The target is an AraC family ligand binding domain-containing protein from Alcaligenes faecalis.

Target sequence: MPWLDASDPFPDLTDHHVLGIAARLAQHDSGLHQHPWGQILYTHSGCITVTLDQQLCLLPPGRLIWIPALLPHQAQMSEQVDYRSVYLDPTHYP

Starting minibinder sequence: GYYSQALLIDISKYDLEPKEVKGNKMIFVDKDGVEYVFVFNLSYDKKNDEEILTITIKKKDKDGNYKIIEVKEHREKYEFSL

Computed backbone of the complex, before any changes:
Amino acid sequence: MPWLDASDPFPDLTDHHVLGIAARLAQHDSGLHQHPWGQILYTHSGCITVTLDQQLCLLPPGRLIWIPALLPHQAQMSEQVDYRSVYLDPTHYP
Amino acid sequence: GYYSQALLIDISKYDLEPKEVKGNKMIFVDKDGVEYVFVFNLSYDKKNDEEILTITIKKKDKDGNYKIIEVKEHREKYEFSL
């Protein structure tokens, strides 16, 4: 699985109600943003710093974070990260 | 109005390595090669006007059947006008 760089674009979910992503990331910084999908975020190796509205969450291996739709956040990775994510569309409930 | 809170979930007790991400599922294996499947579902409770994230953790048994070993729910007030 190739490493992605820090400027890789946010995935476009307009054609998907559920999207899973596996990637090995280096020096990735999502920038402060929000999106209309909820997101599960997990790292197997490496640590992610997630900045939320006025708080920081450290996401070491063995922890998942759920970020609800439209919650502003920034994910920063200062090292190599074995990244996994699932995006869920809150406007399309099964 | 609408408000949201992120949820941090510690799964380190299972000591897992990732295997695959497939749709709404994350598939892991432990040190003994036992498969775990985390299923993420989003639903809406109209009575309480709440969005529900459900995380269902399944463990594959020796017969090849997946057994639910944990269910976590996270509820959040959600107002969404269509």
């Amino acid at each position: 699985m190739p490493w992605l760089d820090a400027s890789d674009p946010f995935p476009d979910l307009t054609d998907h109600h559920v999207l899973g992503i596996a990637a090995r990331l280096a020096q990735h910084d999502s920038g402060l943003h929000q999106h209309p999908w909820g997101q599960i975020l997990y790292t197997h190796s490496g640590c992610i710093t997630v900045t939320l509205d006025q708080q920081l969450c450290l996401l070491p291996p063995g922890r998942l974070i759920w970020i609800p739709a439209l919650l502003p956040h920034q994910a920063q990775m200062s090292e190599q990260v074995d990244y996994r994510s699932v995006y869920l569309d809150p406007t399309h409930y099964p | 109005g609408y408000y949201s809170q992120a949820l941090l979930i510690d799964i380190s007790k299972y000591d897992l390595e990732p295997k695959e991400v497939k749709g709404n599922k994350m598939i892991f294996v432990d040190k003994d090669g036992v498969e775990y499947v985390f299923v993420f579902n989003l639903s809406y409770d109209k009575k309480n006007d709440e969005e529900i994230l459900t995380i269902t953790i399944k463990k594959k048994d020796k017969d090849g059947n997946y057994k639910i070993i944990e269910v976590k729910e996270h509820r959040e007030k959600y107002e969404f006008s269509l």

All structures and effects described here are computational predictions for the interface, not measurements.

## Step 1: L8M, I11V, S43G

In the starting binder, the first parent sequence, L8 lies against target R63 and I65. I11 meets target Y42, G62 and L64, while S43 only grazes target Y93. With L8M, I11V and S43G, predicted binding is about the same, and the parent stays. M8 trades target I65 for L59, and V11 loses Y42 but keeps the backbone hydrogen bond to G62. These hydrophobic replacements appear tolerable together.

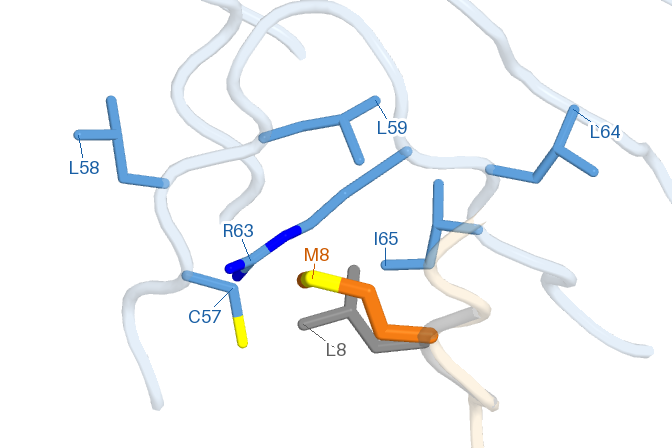
L8M near target L59, R63 and I65, with the old side chain gray, the new one orange and target residues blue. Here and below, any dashes link polar atoms that lie close in one sampled model; the text follows the consensus of the predictions, so the two can differ.

## Step 2: A6S, E51L

A6S alters a binder loop residue touching target L52, and E51L replaces a glutamate hydrogen-bonded to target Y93. The variant underperforms in silico. S6 shifts to target I65, and L51 rests on P90 and Y93 without the hydrogen bond. Binder F40 and L42 also lose contacts. A polar serine may suit its hydrophobic surroundings poorly, though neither change is isolated.

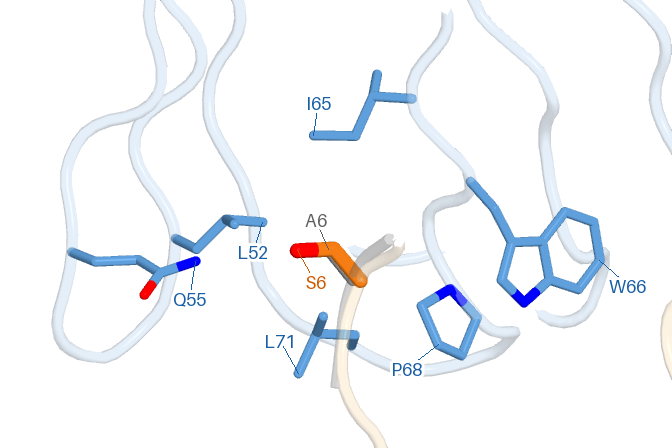
A6S beside target L52, Q55 and I65.

## Step 3: I11L, E17Y, E51D

Binder I11 sits against target Y42, G62 and L64, E17 against H44, and E51 bonds to Y93. After I11L, E17Y and E51D, predicted binding is weaker. Y17 still meets target H44, but D51 has no stable partner, probably because aspartate is too short. Next to L11, binder S12 loses its backbone hydrogen bond to target G62, another possible cost.

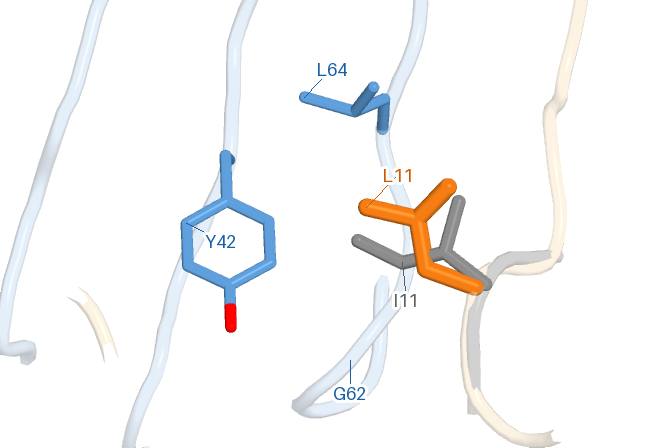
I11L with target Y42, G62 and L64.

## Step 4: Y2E, S12L, L53I

Binder Y2 has no lasting target contact, S12 bonds through its backbone to target G62, and L53 touches target W66. Combining Y2E, S12L and L53I makes predicted binding far weaker. No reliable complex emerges, so contacts cannot explain the result. One possibility is that leucine disturbs the binder loop at position 12.

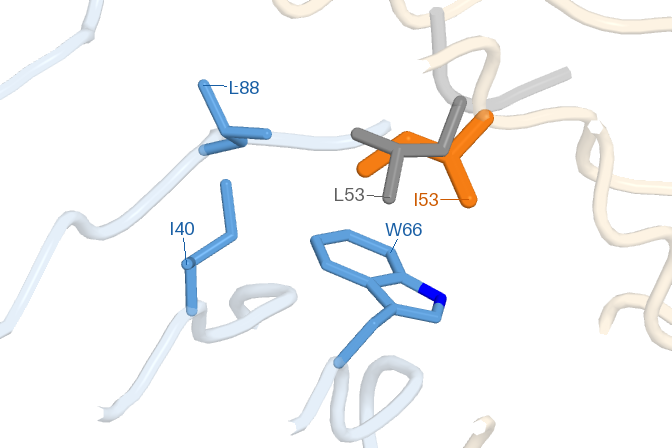
L53I near target I40, W66 and L88.

## Step 5: L8I, I9V, E17T

L8I and I9V fall in the binder's first strand, where L8 contacts target R63 and I65, and I9 pairs with the backbone of target L64. E17T alters the second strand beside target H44. This design outperforms the parent sequence in silico and replaces it. I8 adds target C57, while V9 and T17 keep their predecessors' partners. All three new residues are β-branched, which favors strands, so they may steady the binding conformation. Their separate contributions are unknown.

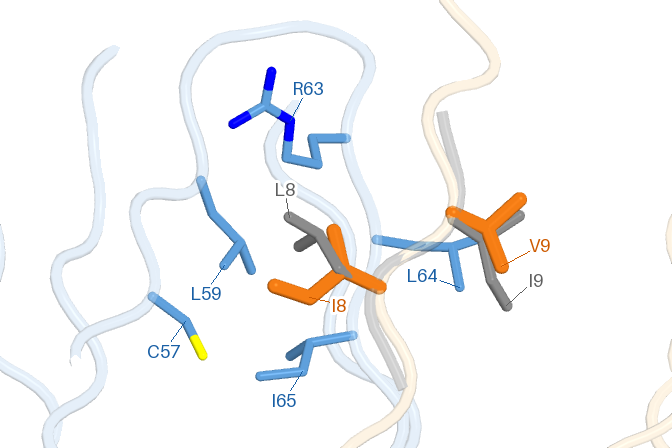
L8I and I9V along target C57, R63, L64 and I65.

## Step 6: N24A, Y44T, I55L

Binder N24 touches target V18, Y44 leans on target Y93, and I55 only brushes target L64. Predicted binding is much weaker with N24A, Y44T and I55L. The model cannot place this binder with confidence. Losing the aromatic contact with target Y93, or an asparagine that may shape its loop, could be responsible.

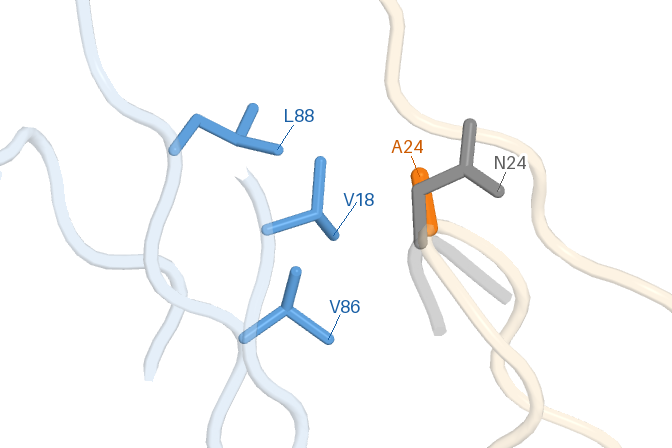
N24A near target V18, V86 and L88, with the variant laid onto the parent's pose.

## Step 7: K22G, L42P, E51L

Binder K22 makes no steady target contact, L42 nestles among target W66, L88, P90 and Y93, and E51 bonds to Y93. The variant carrying K22G, L42P and E51L underperforms severely in silico. Its binding position is uncertain. Glycine adds flexibility and proline lacks a backbone amide hydrogen, so placing both in strands plausibly damages the binder's sheet.

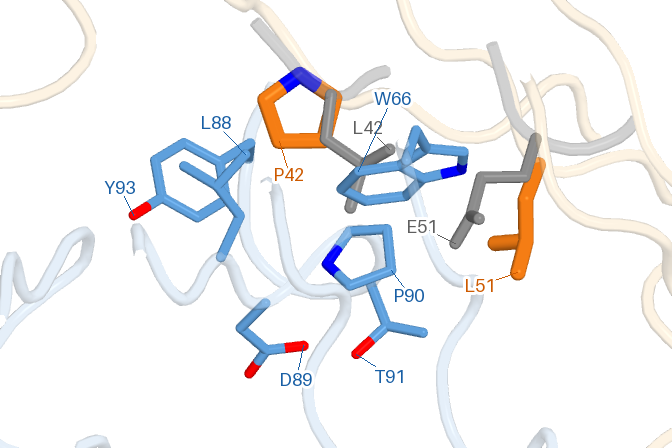
L42P and E51L near target W66, L88, P90 and Y93.

## Step 8: F40V, E51W

F40V shrinks a binder side chain that meets target I40 and V86, and E51W puts a large ring in place of the hydrogen-bonding partner of target Y93. Predicted binding becomes far weaker. V40 touches target I40 and L88 but misses V86, and W51 reaches only P90. The salt bridge from binder D10 to target R63 also disappears. Valine may underfill this hydrophobic patch, and tryptophan may shift the fit.

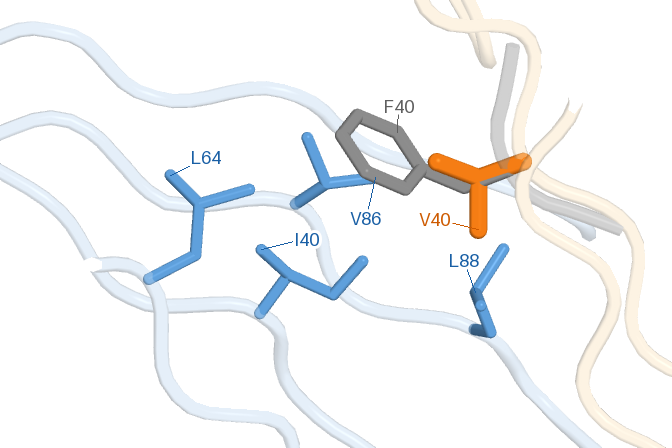
F40V among target I40, L64, V86 and L88.

## Step 9: D10Y, T17L, P18S

Binder D10 forms a salt bridge with target R63, T17 touches H44, and P18 lies against H44 and R84. With D10Y, T17L and P18S, the design underperforms by a wide margin in silico. No dependable arrangement is found. Removing the charge pair and the rigid proline could each contribute.

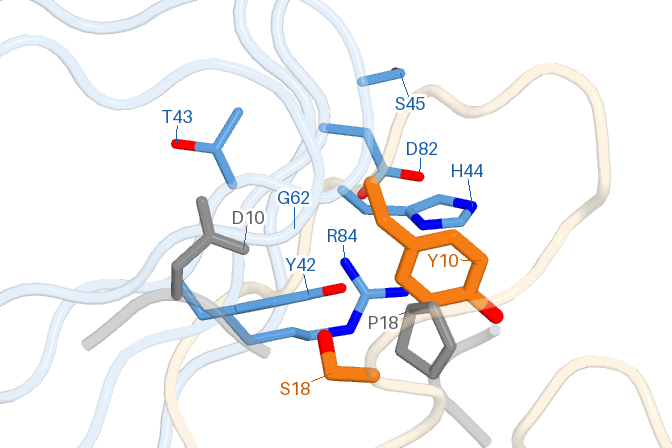
P18S and D10Y near target H44, G62 and R84, with the variant laid onto the parent's pose.

## Step 10: S43D, L53F

S43D changes a binder residue at the fringe of target Y93, and L53F enlarges one touching target W66. Predicted binding is essentially unchanged, so the parent sequence stays. D43 remains peripheral, while F53 extends to target I40 and L88. That gain may be offset as binder H74 leaves target W66 and E51 sits less closely against Y93.

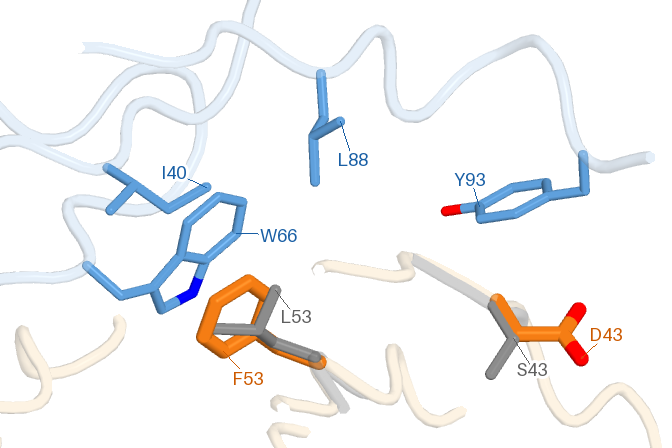
L53F and S43D with target I40, W66, L88 and Y93.

## Step 11: I8L, I11L

Binder I8 spans target C57, R63 and I65, and I11 touches Y42 while bonding to the G62 backbone. Changing both to their isomer, through I8L and I11L, gives weaker predicted binding. L8 retains only target I65, although L11 adds L64. Side-chain shape seems to matter here, consistent with a preference for β-branching at one or both positions.

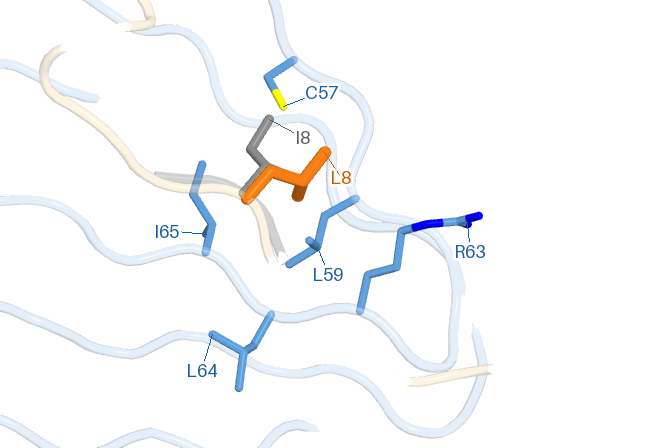
I8L beside target C57, R63 and I65.

## Step 12: Q5K, I11V, E76D

Binder Q5 skims target Q55, P68 and L71, I11 contacts Y42 and G62, and E76 rests on P68. The variant with Q5K, I11V and E76D performs on a par with the parent sequence in silico and is not kept. K5 gains target L71, D76 draws back from P68, and V11 exchanges Y42 for L64. As in step 1, valine preserves the backbone bond to G62, which may explain its tolerance.

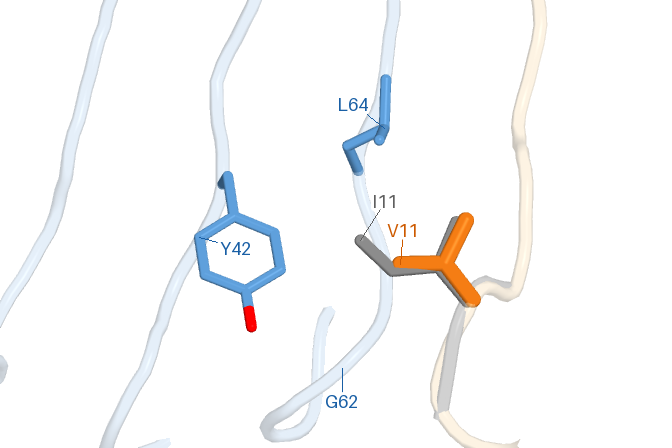
I11V with target Y42, G62 and L64.

## Step 13: A6P, E51L

In the parent sequence, binder A6 touches target I65 and makes a backbone hydrogen bond to Q55, while E51 bonds to Y93. With A6P and E51L, predicted binding is stronger, and this design becomes the parent. P6 fits against target L52, Q55 and I65, and L51 covers P90 and Y93. Both earlier hydrogen bonds are gone, but binder E76 gains one to target W66. Proline may stiffen the loop while filling a largely nonpolar site. E51L also appeared in weaker variants in steps 2 and 7, so its value is uncertain apart from this pairing.

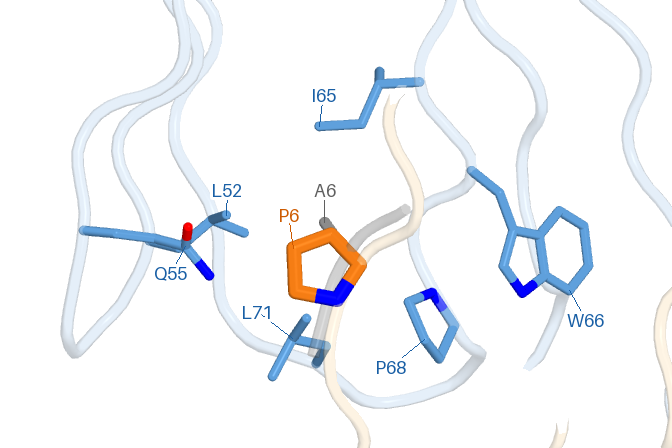
A6P near target L52, Q55 and I65.

## Step 14: P6L, P18Q, G23I

Binder P6 contacts target L52, Q55 and I65, P18 meets H44 and R84, and G23 lies just within reach of V18, G20 and V86. Together, P6L, P18Q and G23I underperform heavily in silico. The prediction settles on no trustworthy complex. Proline and glycine have unusual backbone preferences, so replacing them may distort the binder.

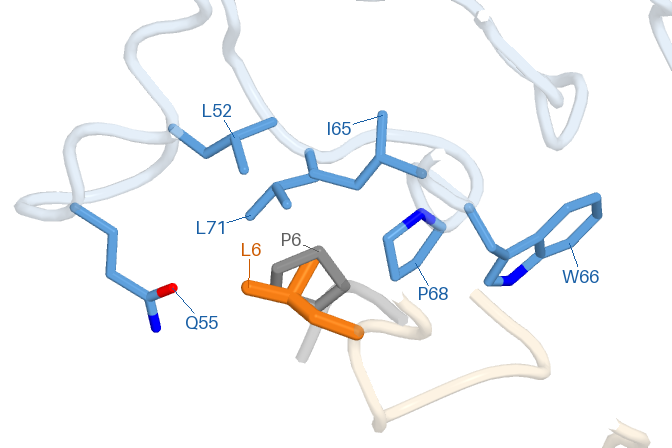
P6L near target L52, Q55 and I65.

## Step 15: P6Q, L42M, E76M

Binder P6 sits on target L52, Q55 and I65, and L42 on W66, L88 and P90. E76 bonds to W66 and touches P68. Predicted binding is far weaker after P6Q, L42M and E76M. M42 keeps the same partners. Q6 hydrogen-bonds to target Q55 but loses I65, and M76 loses both P68 and the bond to W66. These losses, along with greater flexibility, may account for the drop.

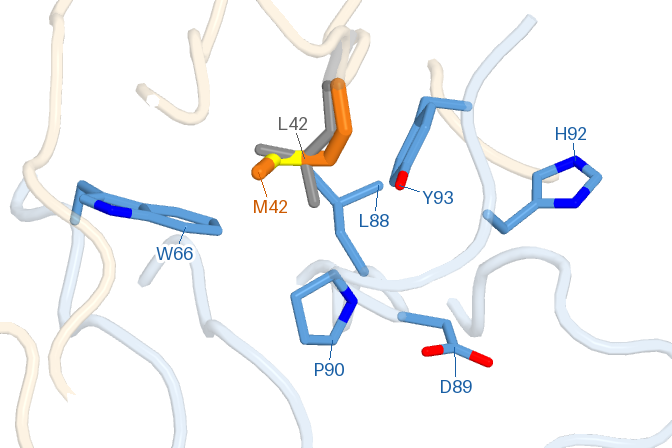
L42M among target W66, L88 and P90.

## Step 16: D10Y, I11L, L51F

Binder D10 pairs with target R63, I11 adjoins Y42 and G62, and L51 covers P90 and Y93. Introducing D10Y, I11L and L51F leaves predicted binding much weaker. The binder's placement is unresolved. Every variant containing D10Y or I11L has underperformed, making both suspect, though neither has been tested alone.

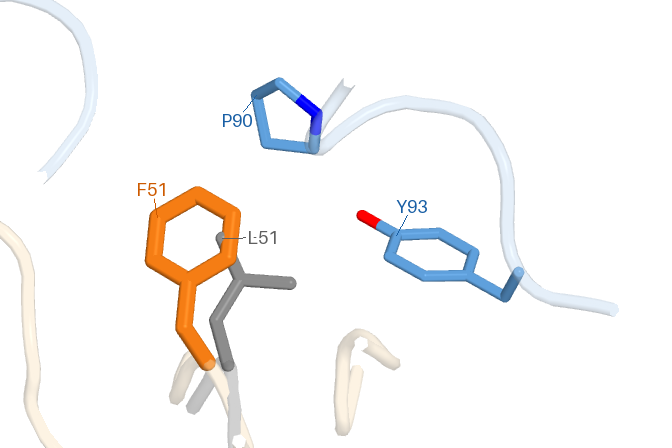
L51F beside target P90 and Y93, with the variant laid onto the parent's pose.

## Step 17: I8K, P18M, F40N

Binder I8 lies against target C57, R63 and I65, P18 against H44 and R84, and F40 against I40 and V86. The variant with I8K, P18M and F40N underperforms sharply in silico. It yields no credible binding geometry. Lysine could repel target R63, and asparagine would put a polar group on a hydrophobic patch.

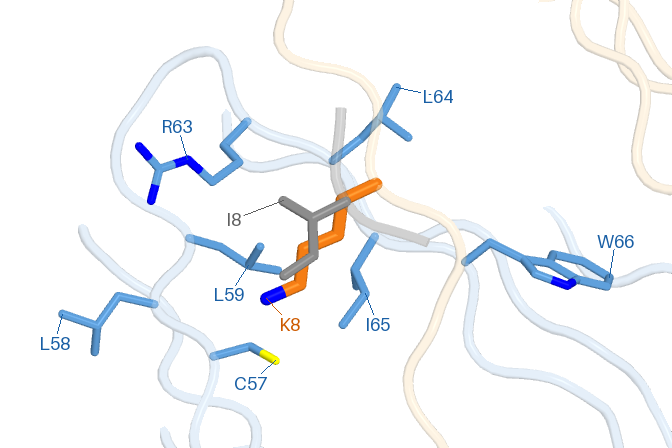
I8K near target C57, R63 and I65, with the variant laid onto the parent's pose.

## Final design and target preferences

The best design comes from step 13 and carries A6P, L8I, I9V, E17T and E51L. Its interface is confidently modelled, and its predicted binding is stronger than that of the starting binder.

Final sequence: GYYSQPLIVDISKYDLTPKEVKGNKMIFVDKDGVEYVFVFNLSYDKKNDELILTITIKKKDKDGNYKIIEVKEHREKYEFSL

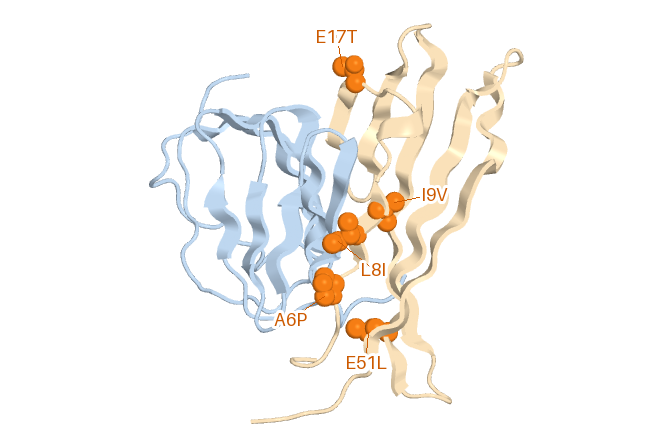
The final complex, with the target pale blue, the binder pale orange and side chains that differ from the start as orange spheres.

The predictions favor a binder whose residues 7 to 12 pair through the backbone with target W66, L64 and G62. In and beside this stretch, they favor proline at 6, β-branched hydrophobic residues at 8, 9 and 11, and aspartate at 10 facing target R63.

Across the binder's sheet, M26, F28 and F40 cover the target patch formed by I40, Y42 and V86, although positions 26 and 28 were never varied. Binder L42, Y44, L51 and L53 supply hydrophobic surface for target W66, L88, P90 and Y93, with phenylalanine apparently tolerated at 53. Binder T17 and P18 meet target H44, and E76 hydrogen-bonds to target W66.

The predictions disfavor variants with polar residues at binder position 6, lysine at 8, tyrosine at 10, leucine at 11, smaller side chains at 40, proline at 42 or any tested replacement of P18. Because every step combines changes, these preferences remain inferences.